# Substitutions in an antibody Fv against ribosomal protein eL18

The target was large ribosomal subunit protein eL18 from Methanopyrus kandleri: MTWAPTGPTNVELRKLIRDLKKAACEYNAPVWRDVAERLSRPRRQRAEVNVGKLDGLARRGVIQEEETVLVPGKVLGDGVITQPLRVAAWRFSRTARMKIEAAGGECLTIRELLEENPEGSYIRIIE

The starting Fv, with heavy-chain (HC) and light-chain (LC) residues numbered sequentially along each chain, was: VH: QVQLQESGPGLVKPSETLSLTCTVSGFSEPFKLGHWVRQAPGKGLEWLGVITTVGWTEYNTPFTSRLTISVDTSKNQFSLKLSSVTAADTAVYYCAREKDRYFDHWGQGTLVTVSS VL: EIVLTQSPDFQSVTPKEKVTITCRASQSVVYFLHWYQQKPDQSPKLLIKHAKQLESGIPSRFSGSGSGTDFTLTINSLEAEDAATYYCQQQNRRRSTFGQGTKLEIK

Structure prediction before any mutation:
């Protein structure tokens, strides 16, 4: 029997998860607990989202203009993005970052978003 | 250091087209979003529109029929054309760079006078 | 369309006083509200970004607060060099707008 057998091994990811759970309590912001739980999954089960999907969701109005997208995992570079989206994630591929920024969007780490918006308002989780 | 510089004619006749270019220099990275803002003498700031390096644009509603913003990424430039100008278009025109929804760098501004 | 209304339009102030300028948005801009200072014959200069974040190089006597629709720029202990016009700006939507401006003069 293993105690916590599937927890992340990356020190920085574990610290982020701890800080998210703390912020969820301190700021009464359930979104941070939700993100912490999704990031606690084994790497194979964490989100991997291509920029093309994000663009499509924004064009269809699923991602509102005032929202910041949060991908609890990695953003990948497949597809086209022309909408200037604010995207926070654990990781971005080089191609994803280049495409998001070329469209005038912004790439944030989840820690940067937590520090900017600890109350967690207007965040859209996409996986 | 990042610098933005507006260039173009300072005097334009009524009914003609006002044309300005913003040159961006000193970036280690390409600009993301370029904006045009104007200020009539003694008045406040008025946002005109925005362009991305891939050519996506958004214009302030009163200007949608007269305003065109374009980009030349090879020269790190973006440009404004405002057609059918009147004296009401006399203003200082600024270009500005956006970072994460705020304007962190501005050009020095160029006065354009619309007069016969 | 989001309208930003500043108050007051004009204020004459004594050095060392605390000055408060407000910006009210016609609908929520979340925290994407920014403050600029413009001195005569100069370009605007960014002071505060994202409602409360002080821009690098800006004196700590400047601060910002608020979220949603009501925002405040505060100057603790006004200095003579702070005489200028102040603007709020939003871009929570893809479009940007400015408030009408607040002019501060030193008595």
């Amino acid at each position: 029997m293993t105690w916590a057998p599937t927890g992340p091994t990356n020190v920085e990811l574990r610290k982020l998860i701890r800080d998210l759970k703390k912020a969820a309590c301190e700021y009464n912001a359930p979104v941070w607990r939700d993100v912490a739980e999704r990031l606690s999954r084994p790497r194979r089960q964490r989100a991997e989202v291509n920029v093309g999907k994000l663009d499509g969701l924004a064009r269809r109005g699923v991602i509102q203009e005032e929202e910041t997208v949060l991908v609890p995992g990695k953003v990948l570079g497949d597809g086209v993005i022309t909408q200037p989206l604010r995207v926070a994630a654990w990781r971005f591929s080089r191609t994803a970052r280049m495409k998001i920024e070329a469209a005038g969007g912004e790439c944030l780490t989840i820690r940067e978003l937590l520090e900017e918006n600890p109350e967690g308002s207007y965040i859209r989780i996409i996986e | 250091q990042v610098q933005l510089q507006e260039s173009g004619p300072g005097l334009v006749k009524p009914s003609e087209t006002l044309s300005l270019t913003c040159t961006v220099s000193g970036f280690s990275e390409p600009f993301k979003l370029g904006h045009w803002v104007r200020q009539a003498p003694g008045k406040g700031l008025e946002w005109l529109g925005v362009i991305t390096t891939v050519g996506w644009t958004e214009y302030n509603t009163p200007f949608t029929s007269r305003l065109t913003i374009s980009v030349d990424t090879s020269k790190n430039q973006f440009s404004l054309k405002l057609s059918s100008v009147t004296a009401a278009d006399t203003a200082v025109y600024y270009c500005a760079r956006e970072k994460d929804r705020y304007f962190d760098h501005w050009g020095q501004g160029t006065l354009v006078t619309v007069s016969s | 369309e989001i309208v930003l209304t500043q108050s007051p339009d004009f204020q004459s102030v004594t050095p060392k006083e605390k000055v408060t300028i407000t910006c009210r948005a016609s609908q929520s801009v979340v925290y994407f509200l920014h403050w600029y200072q413009q001195k005569p014959d100069q370009s605007p200069k960014l002071l505060i970004k994202h409602a409360k974040q002080l821009e690098s190089g800006i004196p700590s006597r400047f601060s910002g607060s608020g979220s949603g629709t009501d925002f405040t720029l505060t100057i603790n202990s006004l200095e003579a060099e702070d005489a200028a016009t102040y603007y709020c700006q939003q871009q929570n939507r893809r479009r940007s707008t400015f408030g009408q401006g607040t002019k501060l003069e030193i008595k």

All structures and outcomes were computed rather than measured, so read every effect on binding as a prediction.

## HC Leu33 to Arg, LC Val30 to Ile, LC Gln53 to Arg

Predicted engagement of the target by this mutant persisted essentially unchanged. HC Arg33 replaced leucine's packing against target Gly104 with a backbone hydrogen bond. LC Arg53 bonded to the backbone of target Glu115, while LC Ile30 kept valine's contacts. The pose shifted, and salt bridges to target Glu101 and Arg86 disappeared, perhaps cancelling the gains. The start remained the incumbent.

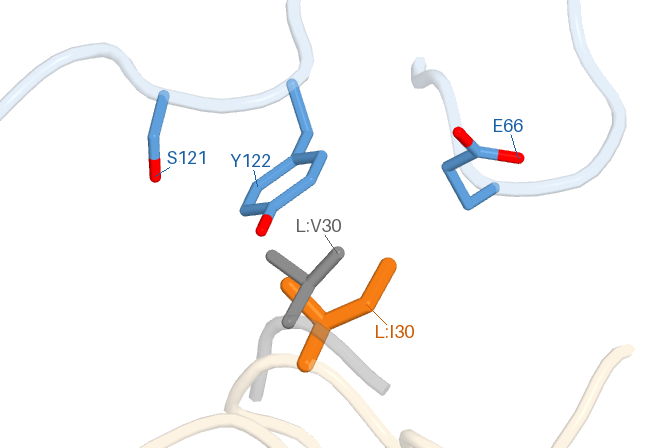
LC Val30 to Ile, old side chain gray and new orange, with target Glu66, Ser121 and Tyr122 in blue. The close-ups each come from a single predicted structure, whose polar contacts are dashed; some don't hold up in repeat predictions, and the text doesn't count them.

## HC Thr53 to Ser, LC Val30 to Ile

This form was predicted to perform worse than the incumbent. HC Ser53, in CDR-H2, gained a hydrogen bond to the backbone of target Ala102, but neighboring HC Val54 stopped resting against that alanine, possibly a poor trade. LC Ile30 again touched target Glu66 and Tyr122.

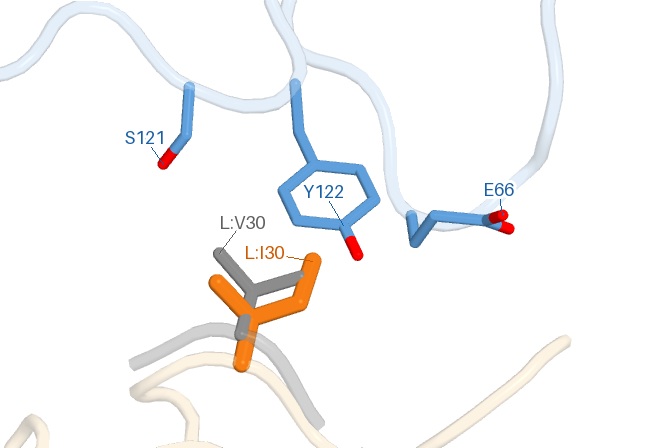
LC Val30 to Ile beside target Glu66, Ser121 and Tyr122.

## HC Asp100 to Ser, LC Arg94 to Leu

Consider this pair, which tended to leave modelled binding alone. HC Asp100, in CDR-H3, had formed a salt bridge with target Arg86 while lying near acidic Glu106 and Glu116. Serine gave up both attraction and repulsion and hydrogen-bonded to Glu106, plausibly an even exchange. LC Leu94 kept arginine's contact with target Pro84.

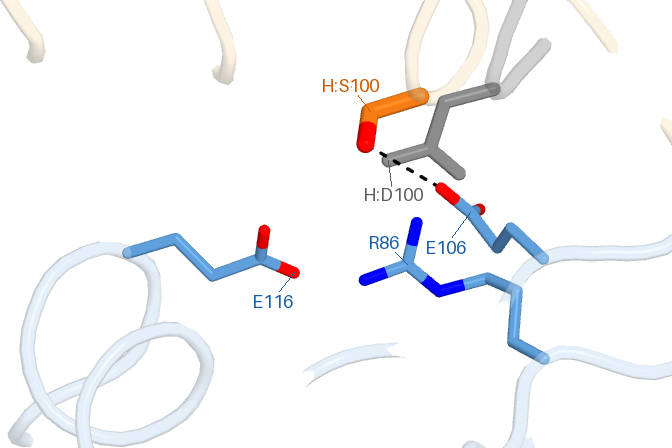
HC Asp100 to Ser with target Arg86, Glu106 and Glu116.

## HC Leu33 to Arg, LC Gln53 to Arg, LC Arg94 to Leu

Predicted engagement intensified, and this mutant became the incumbent. In a shifted pose, HC Arg33 of CDR-H1 hydrogen-bonded to the backbone of target Gly104 and Gly105 and formed a salt bridge with Glu106, as did HC Arg101. Glycine loops leave their backbone accessible, which suits arginine's broad, hydrogen-donating tip.

In CDR-L2, where glutamine had only grazed target Glu116, LC Arg53 lay against helical Glu115 and Glu116 and bonded to the former's backbone. LC Leu94 left target Pro84. The same arginines had brought no gain alongside LC Ile30, so the combination seemed to matter.

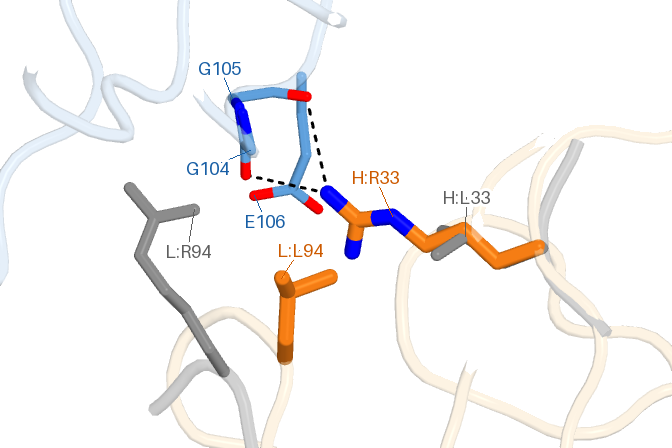
HC Leu33 to Arg and LC Arg94 to Leu with target Gly104, Gly105 and Glu106, the old binder overlaid on the new pose.

## HC Arg33 to Lys, LC Gln91 to Gly

This form fell behind the incumbent in the predictions. HC Lys33 preserved the bonds to target Gly104 and Glu106 but not to Gly105, consistent with its narrower tip. LC position 91 had no stable target contact either way, although glycine might have loosened CDR-L3.

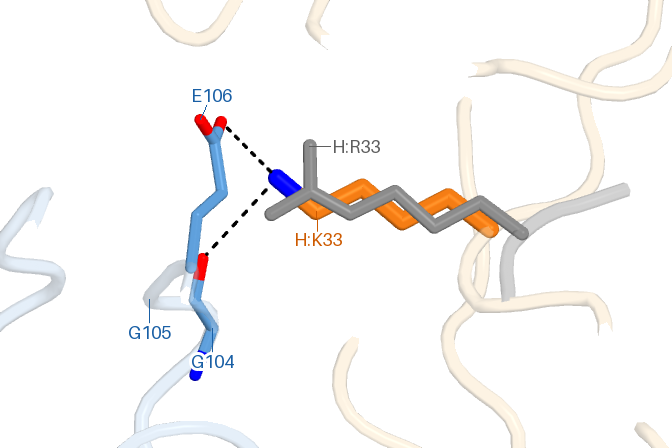
HC Arg33 to Lys with target Gly104, Gly105 and Glu106.

## HC Arg33 to Lys, LC Lys52 to Ser

These substitutions greatly worsened predicted binding. HC Lys33 again missed target Gly105, and LC Ser52 gave up lysine's salt bridge to target Glu119. The pose moved, and CDR-L2 also lost contacts with target Glu115 and Glu116. Weakening separate anchors together may explain the size of the drop.

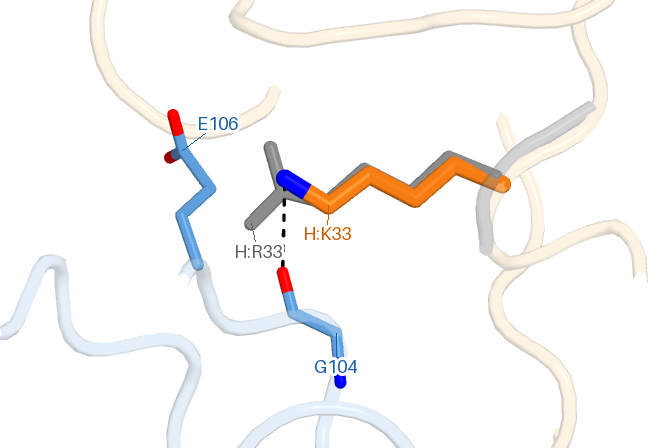
HC Arg33 to Lys with target Gly104 and Glu106, the old binder overlaid on the new pose.

## HC Asp100 to Thr, LC Lys52 to Ser

Modelled engagement stayed about level, and the incumbent stood. HC Thr100 removed a negative charge near target Glu116 and reached hydrophobic Leu108, a suitable partner for its methyl group. Meanwhile, LC Ser52 lost the bridge to target Glu119, and LC Arg53 slipped off target Glu115 and Glu116. Gains and losses may have balanced.

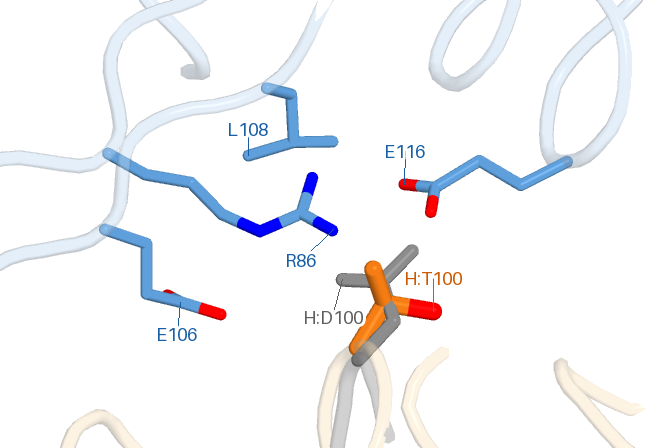
HC Asp100 to Thr among target Arg86, Glu106, Leu108 and Glu116.

## HC Glu98 to His, HC Asp100 to Tyr

Against the target, this form was computed to do worse than the incumbent. Locally the chemistry looked attractive: HC His98 removed a like charge near target Glu106, and HC Tyr100 touched target Leu108 and hydrogen-bonded to Glu112. However, HC Arg33 lost its packing and salt bridge with target Glu106, which may have outweighed both.

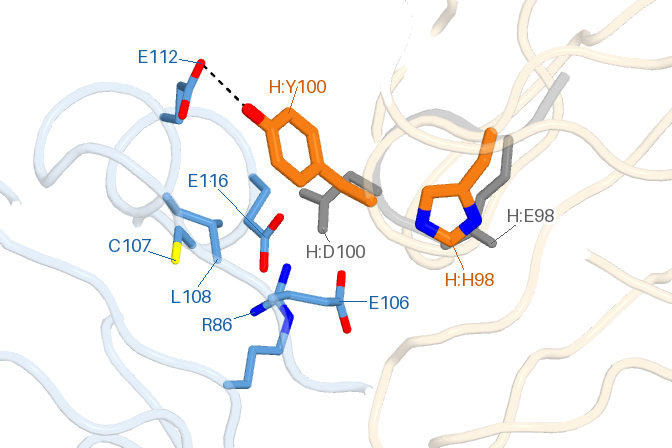
HC Glu98 to His and HC Asp100 to Tyr with target Glu106, Leu108 and Glu112.

## HC Trp56 to Leu, HC Arg101 to Tyr, LC Tyr31 to Gln

Consider this trio, which sharply worsened predicted binding. HC Trp56 had covered target Ala102 and Ala103, HC Arg101 had paired with target Glu106, and LC Tyr31 had held target Glu116 and Asn117. The mutant could not be placed reliably, leaving its contacts unknown and no single substitution to blame.

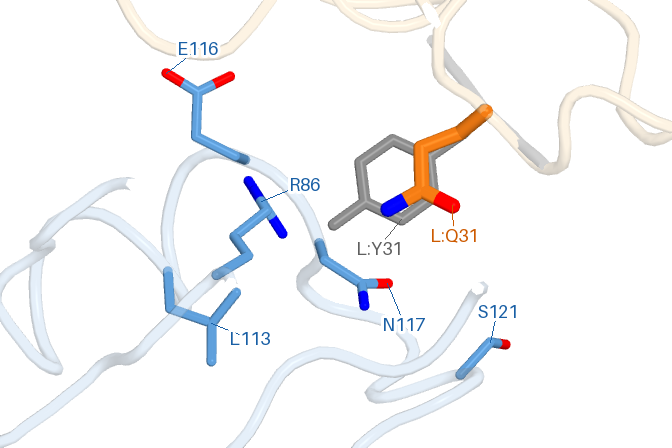
LC Tyr31 to Gln with target Leu113, Glu116 and Asn117.

## HC Trp56 to Phe, HC Arg101 to Tyr, LC His50 to Lys

Predicted engagement waned. HC Phe56 still covered target Ala102 and Ala103, but HC Tyr101 surrendered the bridge to target Glu106 and leaned on Arg86. LC Lys50 gained a bridge to target Glu116 while bringing positive charge near Arg86, and LC Lys52 lost target Glu119. The new pairings apparently did not repay the losses.

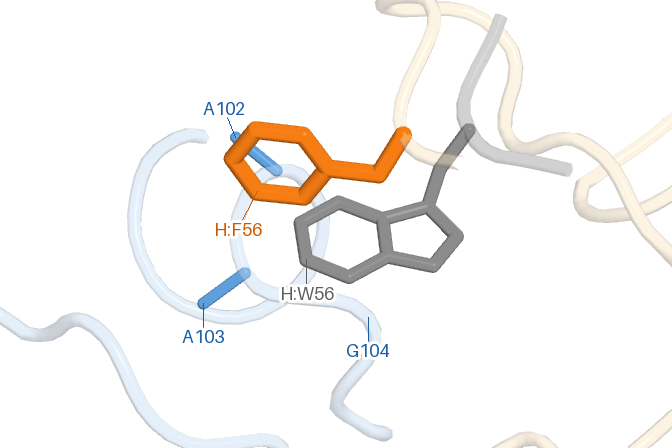
HC Trp56 to Phe with target Ala102, Ala103 and Gly104.

## HC Asp100 to Thr, LC Val30 to Ile

This form was predicted to outperform the incumbent and replaced it. HC Thr100 again exchanged repulsion near target Glu116 for contact with Leu108, this time with LC Lys52 intact. In CDR-L1, the larger LC Ile30 reached target Glu66 as well as Tyr122, whereas valine in this pose touched only Tyr122. Both may have helped, as no contacts were lost elsewhere.

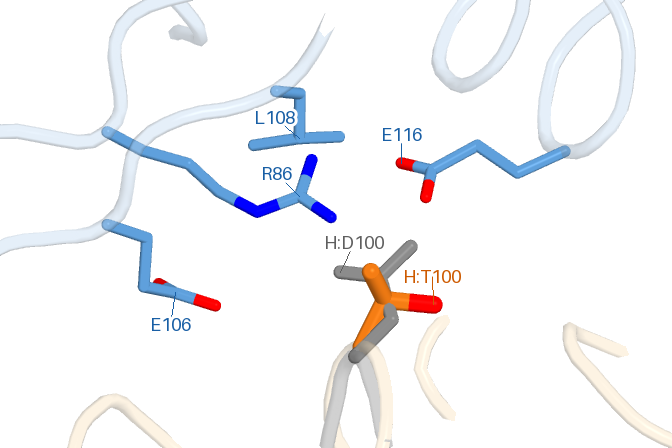
HC Asp100 to Thr with target Arg86, Glu106, Leu108 and Glu116.

## HC Lys32 to Glu, HC Arg33 to Asn

This CDR-H1 pair tended to weaken modelled binding. HC Lys32 had formed a salt bridge with target Glu101, and HC Arg33 had engaged target Gly104 and Glu106. Neither replacement kept a lasting contact. Glutamate probably suited this acidic patch poorly, and asparagine may have lacked the reach.

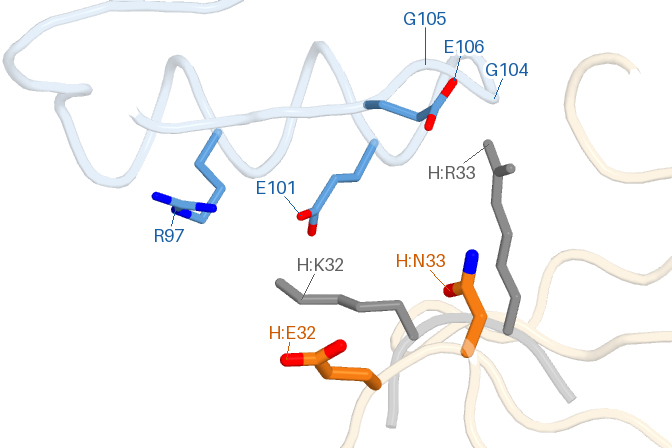
HC Lys32 to Glu and HC Arg33 to Asn with target Glu101, Gly104 and Glu106.

## LC Ile30 to Leu, LC Arg53 to Lys

Computed engagement declined. LC Leu30 still touched target Glu66 and Tyr122, and LC Lys53 still bonded to the backbone of target Glu115, so their own contacts did not explain the result. The cost may have been indirect, since bonds to target Gly104, Asn117 and Glu119 vanished elsewhere.

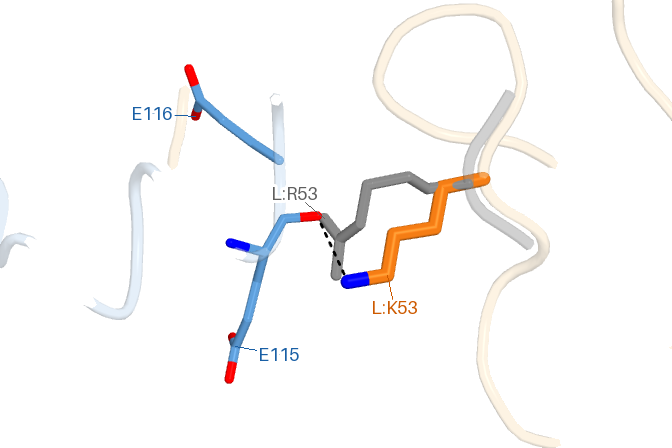
LC Arg53 to Lys beside target Glu115 and Glu116.

## HC Arg101 to Asp, LC Arg53 to His, LC Arg93 to Val

This form fared far worse than the incumbent in the predictions, and no trustworthy pose emerged. HC Arg101 had bridged to target Glu106, LC Arg53 had bonded to target Glu115, and LC Arg93 had bridged to target Glu65. Stripping these positive charges and adding a negative one probably spoiled the match to an acidic surface.

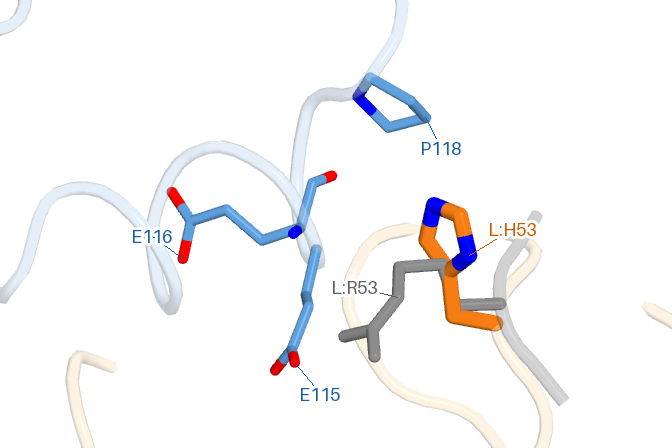
LC Arg53 to His with target Glu115, Glu116 and Pro118.

## HC Arg33 to Lys, LC Lys52 to Ser, alongside HC Thr100 and LC Ile30

Consider this pair in its new background, where it again greatly weakened predicted binding. HC Lys33 kept the backbone bond to target Gly104, but LC Ser52 abandoned target Glu119. The pose shifted and HC Thr100 came off target Leu108, suggesting that the added packing could not hold the Fv in position.

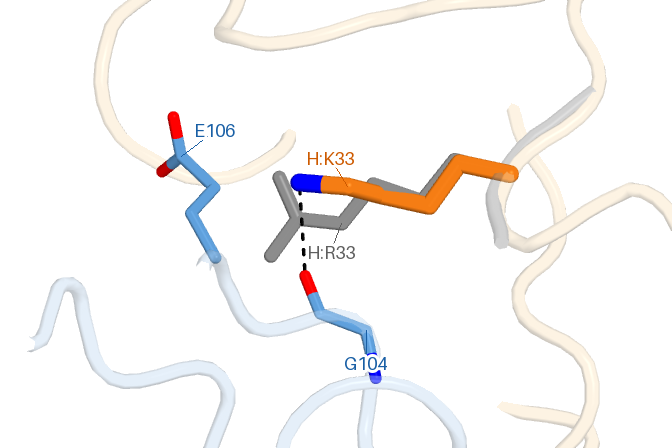
HC Arg33 to Lys with target Gly104 and Glu106, the old binder overlaid on the new pose.

## HC Lys99 to Tyr, LC Leu94 to Thr

Predicted engagement intensified slightly, making this mutant the incumbent. Neither old side chain had contacted the target consistently. HC Tyr99, in CDR-H3, lay against helical target Glu112 and hydrogen-bonded to it, as a ring tipped with a hydroxyl can. LC Thr94, in CDR-L3, touched target Pro84 as LC Arg93 let go of it, perhaps limiting the gain.

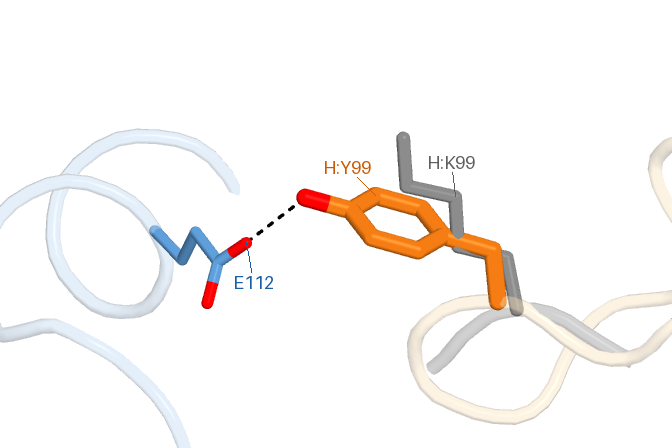
HC Lys99 to Tyr beside target Glu112.

## HC Thr53 to Ser, LC Thr94 to Leu

This form was modelled on a par with the incumbent and was not kept. HC position 53 only brushed target Glu101 with either residue. LC Leu94 left target Pro84, but LC Arg93 resumed that contact, so these neighbors seemed able to cover for each other.

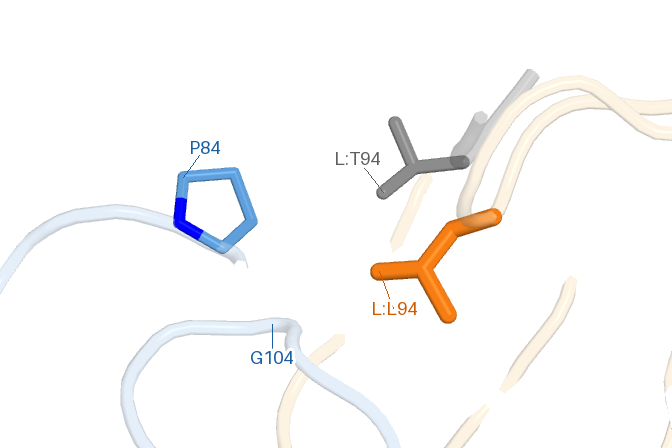
LC Thr94 to Leu with target Pro84 and Gly104.

## HC Arg33 to His, HC Val54 to Arg

These substitutions tended to leave predicted binding alone, and the incumbent stayed. HC His33 kept the backbone bond to target Gly105 but lost that to Gly104. The longer HC Arg54 retained target Glu101 and Ala102 and also reached Met98, possibly compensating.

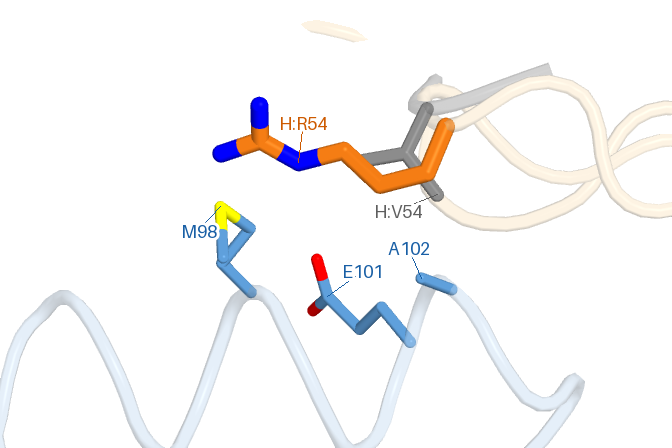
HC Val54 to Arg with target Met98, Glu101 and Ala102.

## The final design

The best design overall carried HC Leu33 to Arg, Lys99 to Tyr and Asp100 to Thr, with LC Val30 to Ile, Gln53 to Arg and Arg94 to Thr. It was predicted to bind far better than the start, through a confidently modelled interface.

Its sequence was: VH: QVQLQESGPGLVKPSETLSLTCTVSGFSEPFKRGHWVRQAPGKGLEWLGVITTVGWTEYNTPFTSRLTISVDTSKNQFSLKLSSVTAADTAVYYCAREYTRYFDHWGQGTLVTVSS VL: EIVLTQSPDFQSVTPKEKVTITCRASQSVIYFLHWYQQKPDQSPKLLIKHAKRLESGIPSRFSGSGSGTDFTLTINSLEAEDAATYYCQQQNRTRSTFGQGTKLEIK

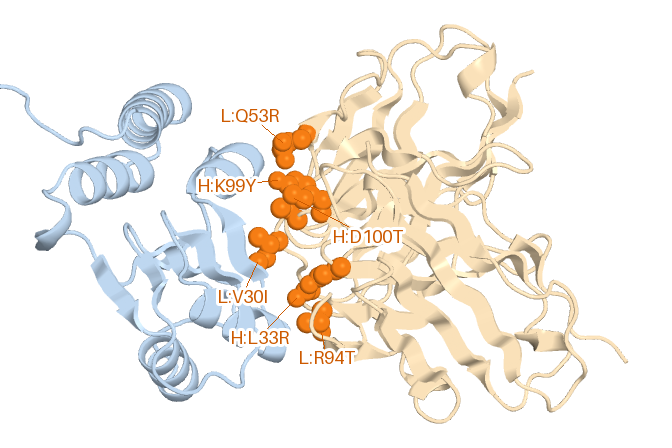
The final complex, target pale blue and binder pale orange, with side chains that differ from the start as orange spheres.

## What this target wants from a binder

The predictions favored positive, hydrogen-donating side chains across this glutamate-rich surface: HC Arg33 at the backbone of target Gly104 and Gly105, HC Arg101 at target Glu106, and LC Lys52, Arg53 and Arg93 at target Glu119, Glu115 and Glu65, respectively.

They also favored aromatic contacts, with HC Trp56 over target Ala102 and Ala103, LC Tyr31 at target Glu116 and Asn117, and, more tentatively, HC Tyr99 at target Glu112. Neutral, branched HC Thr100 and LC Ile30 did well together.

Combinations that removed salt bridges, put acids at HC 32 or 101, or swapped arginine for lysine at HC 33 or LC 53 were disfavored. Added positive charge was no guarantee either, as the mutant placing LC Lys50 near target Arg86 suggested. Because substitutions came in groups, each positional preference remained an inference.